Q: What chemical problem does this site on a bacterial acetyltransferase pose?

A: A binder must cover greasy helical side chains while satisfying nearby charges and a glycine-rich loop whose backbone needs polar partners. Every structure and outcome here is computed by a model rather than measured.

Q: The target sequence is: MISLVQPGDAFLIPGLCSLLKDAVDGGASVGFLAPLSMEDANQYWQQVFPALQSGLYLWVAIKDEKIVGSVQLALCGKQNGQHRAEIQKLFVLREYRGQGVSSKLMKAAENFAFQLGRSLLVLDTEAGSDAELIYLHSGWKAAGSIPDYAKSPNGELRPTVYYYKFIQPNV

The starting 63-residue minibinder is: SMTPEERDLWIAVELLRKLKEAKARYAASGSEDDADKVGELKEYLTYFEDLTEARAEFERREQ

Predicted complex (target, then binder):
């Protein structure tokens, strides 16, 4: 089940901490170094929840009465960027991979962005990742690579590729 | 100039090839990291609604 998280759903934070720790310790390049402490994971989600539905939106995937994945959509706040949004922080518990969780999360975020009139989506991912093939399949286009953009969880600097997608009525 | 359908076929075939290689590495190593890669590639393949043509093409290229 995919659910849009409300600001009052702070009871989800412990499960979200476990999810973030699993992702980072498993090598996901999402802004943290491994190993991720539960204290740092909690601090991150305590910063996210006040921002929910004020330009930041969070979905969770729930299976077996636990959080198995999440994704965030960040709206551009600039006057000249009211058409743009960013998809970020896509996680799936390693135990739950191969079950379509990522695709359901991405679709929920994209559909919501479309309903809000955001016609241009952006994301970035580590260059050379197998995920790039999936973004290409899903209609995303590569905009370019930036060398030494971010550290992987192991501390090594890696390039990042930016992708964009126009979400327009189908032709 | 590749059609969207031809591009999707190529992508799915490439993911099937990567999955076969990842399974072989996991079989040799037994490591958690290799198991995670197998799961990740399987998840990517769930983005495709029908893999019948891609599996047939993958098998043809393996001969």

Which residues are whose?

A: Mutations are always in the binder. Residues numbered 90 or higher belong to the target.

Q: Would W10S with Y44V be a step backward?

A: Yes, predicted binding worsens sharply. W10 in helix 1 rested on L133, and Y44 in helix 2 covered D130, A131 and I134. With both rings gone, the model cannot place the binder reliably, perhaps because too much contact surface is lost.

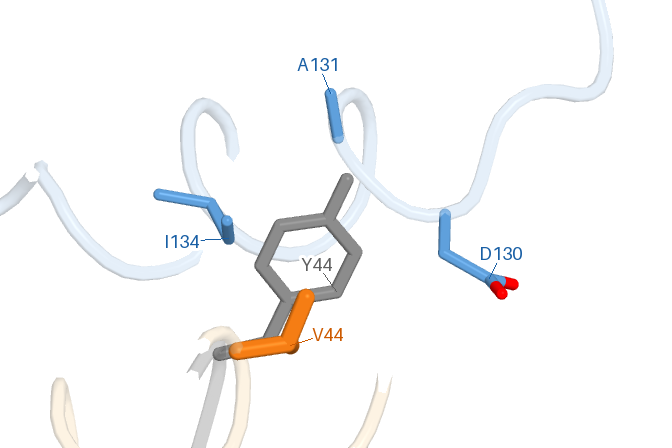
Y44V beside D130, A131 and I134, with the old side chain gray, the new one orange and target residues blue. The close-ups each come from a single predicted structure, whose polar contacts are dashed; the description keeps to bonds found in a majority of the models.

Q: Rate T46S with R61Q as a modification.

A: Beneficial, with a large predicted gain, making this the running best. T46 in helix 2 leaned on G100; serine hydrogen-bonds to that backbone and touches G98, while E43 gives up its G100 contacts. The smaller side chain may fit the loop better. Position 61 in helix 3 makes no lasting contact, but its contribution cannot be separated.

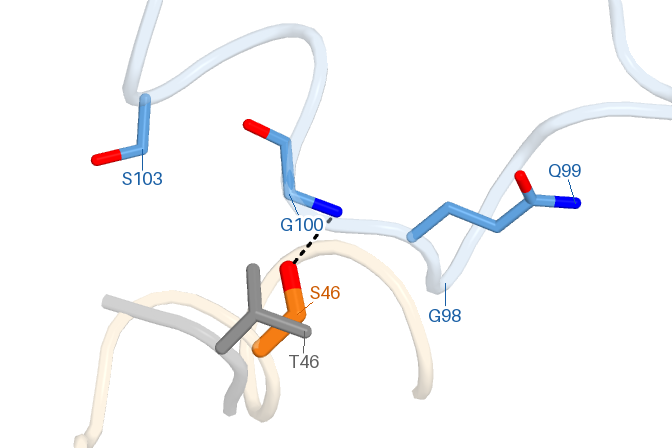
T46S with G98, Q99, G100 and S103.

Q: Do E40D and Y47F make the binder stickier?

A: No, it is predicted to be much less sticky. In helix 2, D40 swaps an unfavourable approach to D130 for a salt bridge with R97. But F47, lacking tyrosine's hydroxyl, loses hydrogen bonds to S102 and the S103 backbone, plus contact with H137. Those losses may outweigh the new charge pair.

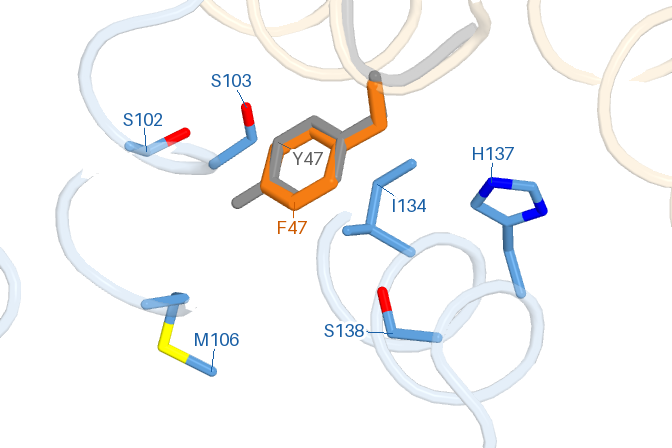
Y47F among S102, S103, I134 and H137.

Q: I'm tempted to drop L41F with Y47W. Would I miss a better binder?

A: Yes, keep it; predicted binding improves, and it becomes the running best. F41 in helix 2 lies against D130, as leucine did. W47 keeps a hydrogen bond to S102 and reaches M106 and S138, though it gives up H137 and the S103 backbone bond. Its broad ring plausibly fills more space between the target's helices.

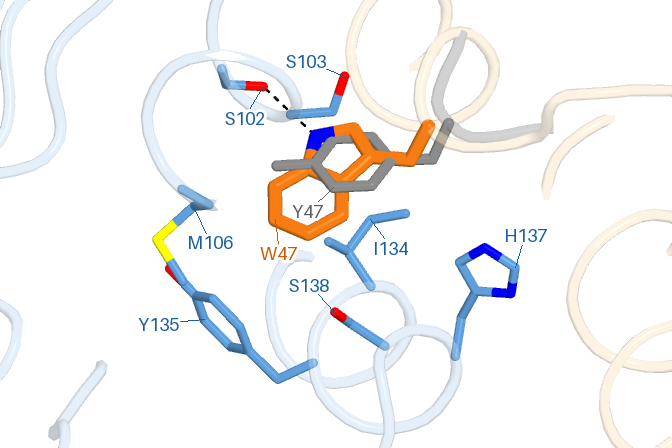
Y47W among S102, M106, I134 and S138.

Q: What verdict would you give K42S with F48N?

A: Unfavourable; predicted binding falls steeply. Position 42 in helix 2 only grazes G98 either way. N48, in the following loop, still touches H137 and adds a hydrogen bond, which may be poor compensation for phenylalanine's nonpolar surface.

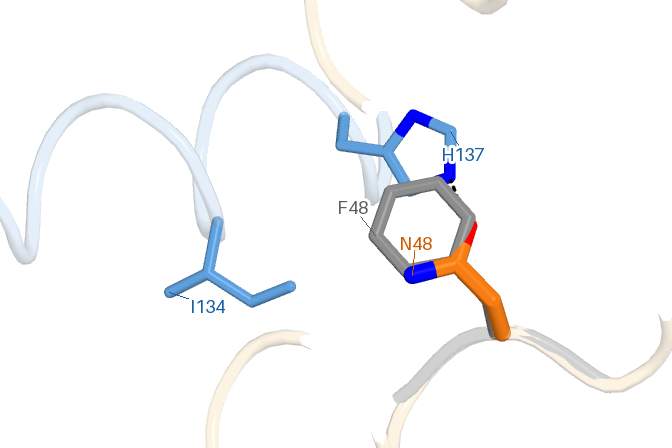
F48N beside I134 and H137.

Q: State whether W47Y with F48K is favourable or unfavourable.

A: Strongly unfavourable in the prediction, with no dependable pose. W47 reached M106 and S138, and F48 lay against H137. Tyrosine served at 47 earlier, so suspicion falls on the charged lysine, though it is not tested alone.

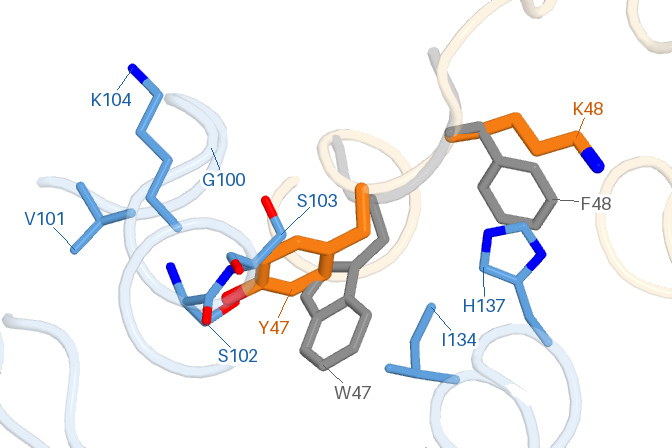
W47Y and F48K laid onto the earlier design's pose, near S102, S103, I134 and H137.

Q: Would F48I with F58L be a step backward?

A: No, a predicted step forward, and the new running best. I48 touches I134 as well as H137, and W47 now reaches Y135, although D8 trades its H137 hydrogen bond for simple contact. A branched hydrocarbon seems to suit this patch. Position 58 in helix 3 stays off the target but could matter indirectly.

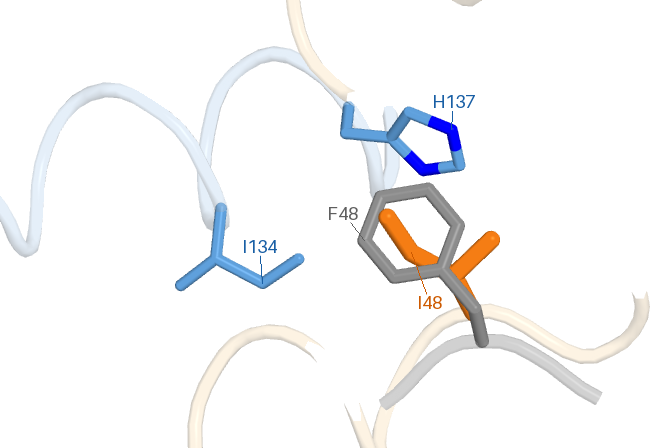
F48I beside I134 and H137.

Q: Rate Y44L with S46N.

A: Most likely very harmful to modelled binding. L44 touches the same residues as tyrosine, presumably with less surface. N46 meets G100 without serine's hydrogen bond, and D36 loses its backbone bond to R97. Either mutation could be responsible.

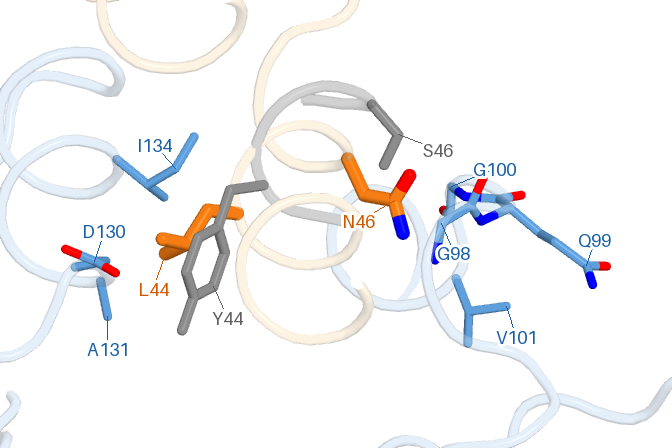
Y44L and S46N with G100, D130, A131 and I134.

Q: Do E14I and E43Q make it stickier?

A: No, far less sticky by prediction, and the pose becomes uncertain. E14 in helix 1 only brushed L133. E43 in helix 2 hydrogen-bonded to the backbone of G98, Q99, V101 and S102, and to the S102 side chain. Backbone NH groups suit a carboxylate, so neutral glutamine is the likelier cause.

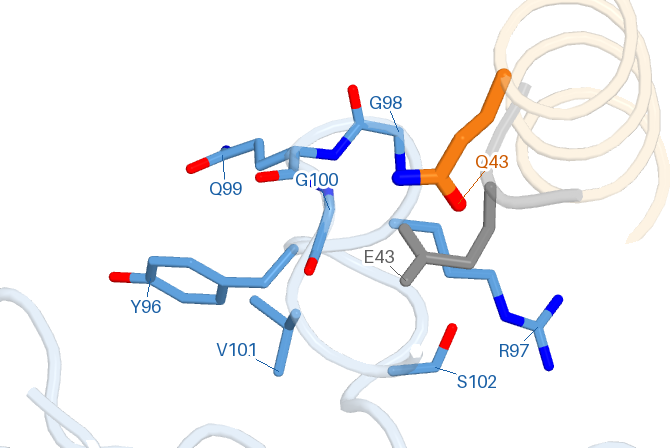
E43Q laid onto the earlier design's pose, beside G98, Q99, V101 and S102.

Q: Would dropping E43R with Y44H mean missing a better binder?

A: No, drop it; predicted binding declines drastically, leaving no credible pose. Arginine brings bulk and positive charge where glutamate accepted the loop's hydrogen bonds. Histidine offers a smaller, more polar cover for A131 and I134. Both could hurt.

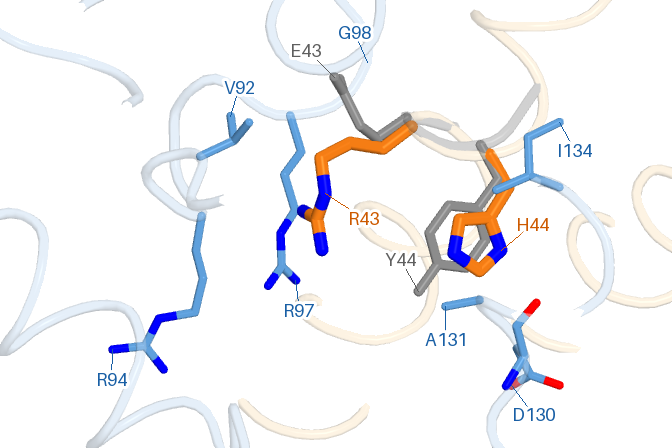
E43R and Y44H laid onto the earlier design's pose, near R97, G98, D130 and I134.

Q: What is your verdict on K42F with I48V?

A: Unfavourable; predicted binding goes down. F42 skims G98 just as lysine did. Valine, one carbon shorter than isoleucine, keeps H137 but loses I134, suggesting that reach matters at 48.

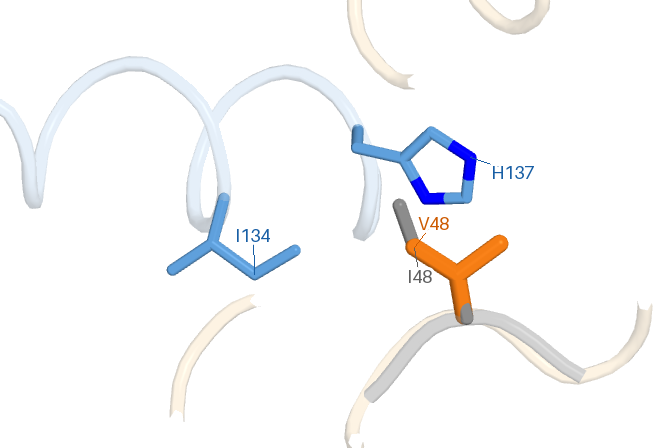
I48V beside I134 and H137.

Q: Is I11Q with F41L favourable or unfavourable?

A: Unfavourable, the model predicts. I11 in helix 1 contacted L133, L136 and H137. Glutamine gains a hydrogen bond to the H137 backbone but leaves L133, probably a poor trade on a greasy surface. L41 still touches D130, and its share of the decline is unclear.

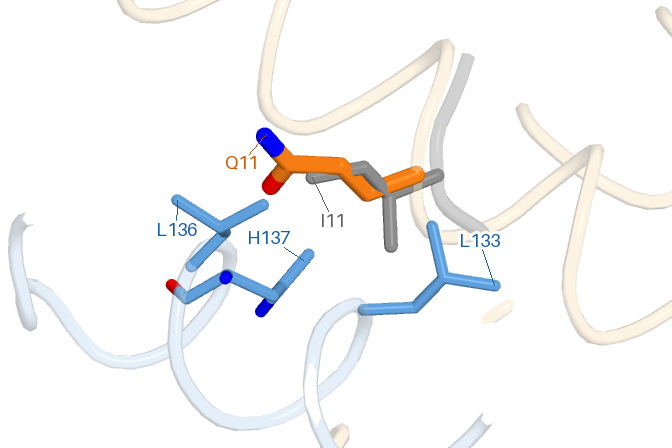
I11Q with L133, L136 and H137.

Q: Would K18R with K37L be a step backward?

A: Yes, a large one in predicted binding. K18 in helix 1 and K37 in helix 2 both formed salt bridges with D130. Arginine keeps its bridge, though it no longer packs against D130. Leucine cannot form one, so the acid loses a positive partner, a plausible cost.

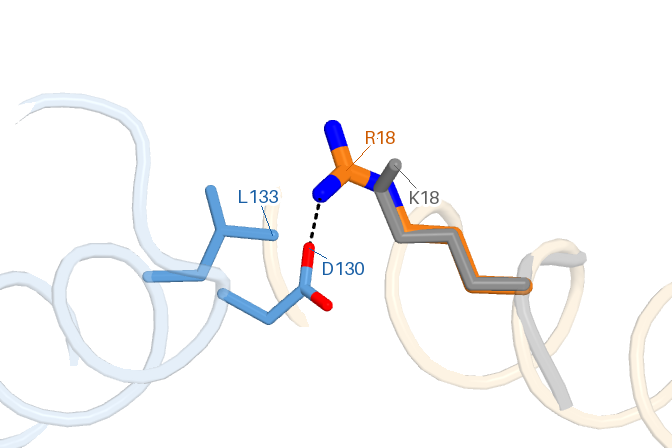
K18R with D130 and L133.

Q: Rate D8E with K18R.

A: Most likely harmful to predicted binding. E8 in helix 1 touches H137 as aspartate did. R18 again keeps the salt bridge and L133 contact while losing packing on D130. Lysine may fit better, but these small changes do not clearly explain the decline.

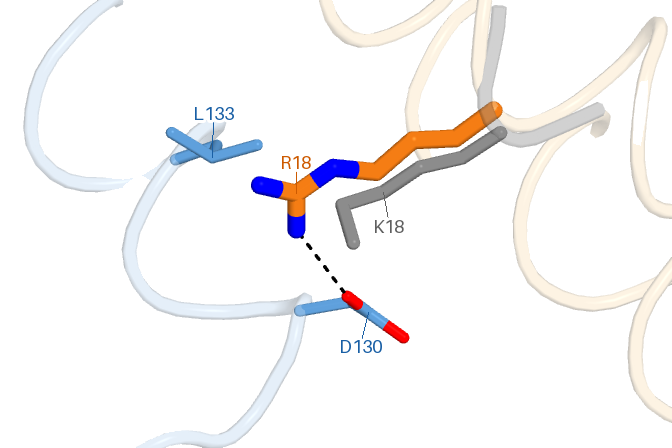
K18R beside D130 and L133.

Q: Do L15F and Y44N make it stickier?

A: No, predicted binding is much weaker. F15 in helix 1 extends from L133 to D130 and I134, but N44 retains only I134. The K37 salt bridge and F41 contact with D130 vanish too. Tyrosine's ring may organise this patch, or F15 may crowd it.

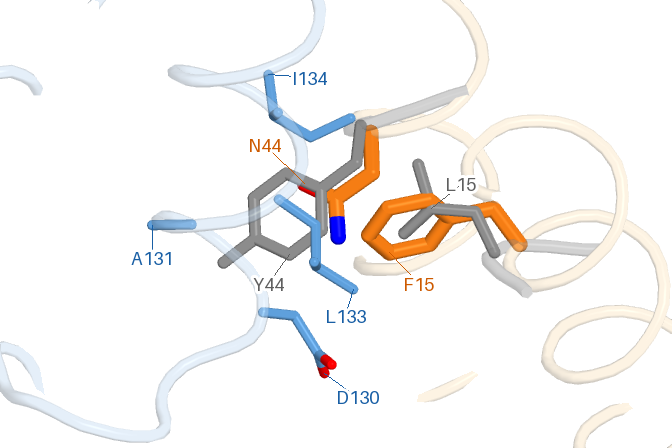
Y44N and L15F with D130, A131, L133 and I134.

Q: If I drop K37A with E43L, do I miss a better binder?

A: No; predicted binding collapses, and the binder has no trustworthy placement. Alanine cannot pair with D130 as K37 did, and leucine cannot accept E43's hydrogen bonds. Two polar anchors are presumably lost together.

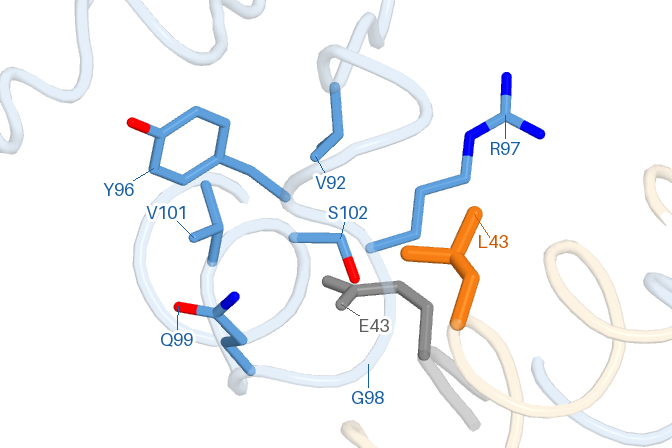
E43L with R97, G98, Q99, V101 and S102.

Q: Which design comes out best overall?

A: The variant carrying L41F, T46S, Y47W, F48I, F58L and R61Q. It is predicted to bind far better than the start, with a confidently modelled interface.

Its sequence is: SMTPEERDLWIAVELLRKLKEAKARYAASGSEDDADKVGEFKEYLSWIEDLTEARAELERQEQ

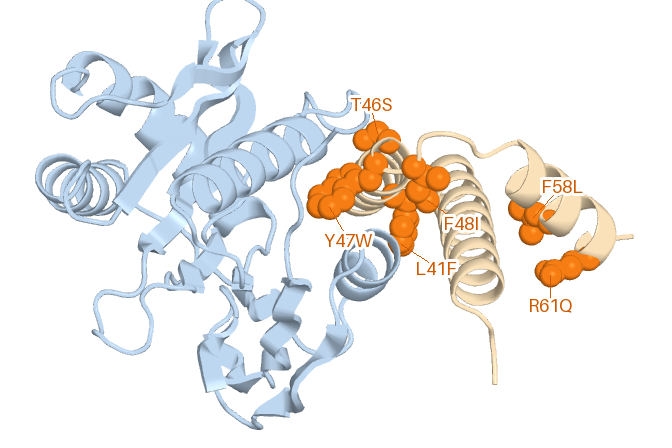
The final complex, with the target pale blue, the binder pale orange and side chains that differ from the start as orange spheres.

Q: What does this target want from a binder?

A: Mutations came in pairs, so individual preferences are inferred. At the target's glycine-rich loop, the predictions favour a carboxylate at binder position 43 and a small hydroxyl at 46. Against its helices, they favour tyrosine at 44, a broad hydrogen-bonding ring such as tryptophan at 47, and isoleucine at 11 and 48. Around charged residues, they favour lysines at 18 and 37 for D130, with F41 alongside, while D36 pairs with R94. They argue against removing the charge at 37 or 43, shrinking 44, and making 11 or 48 polar, even when that adds a hydrogen bond.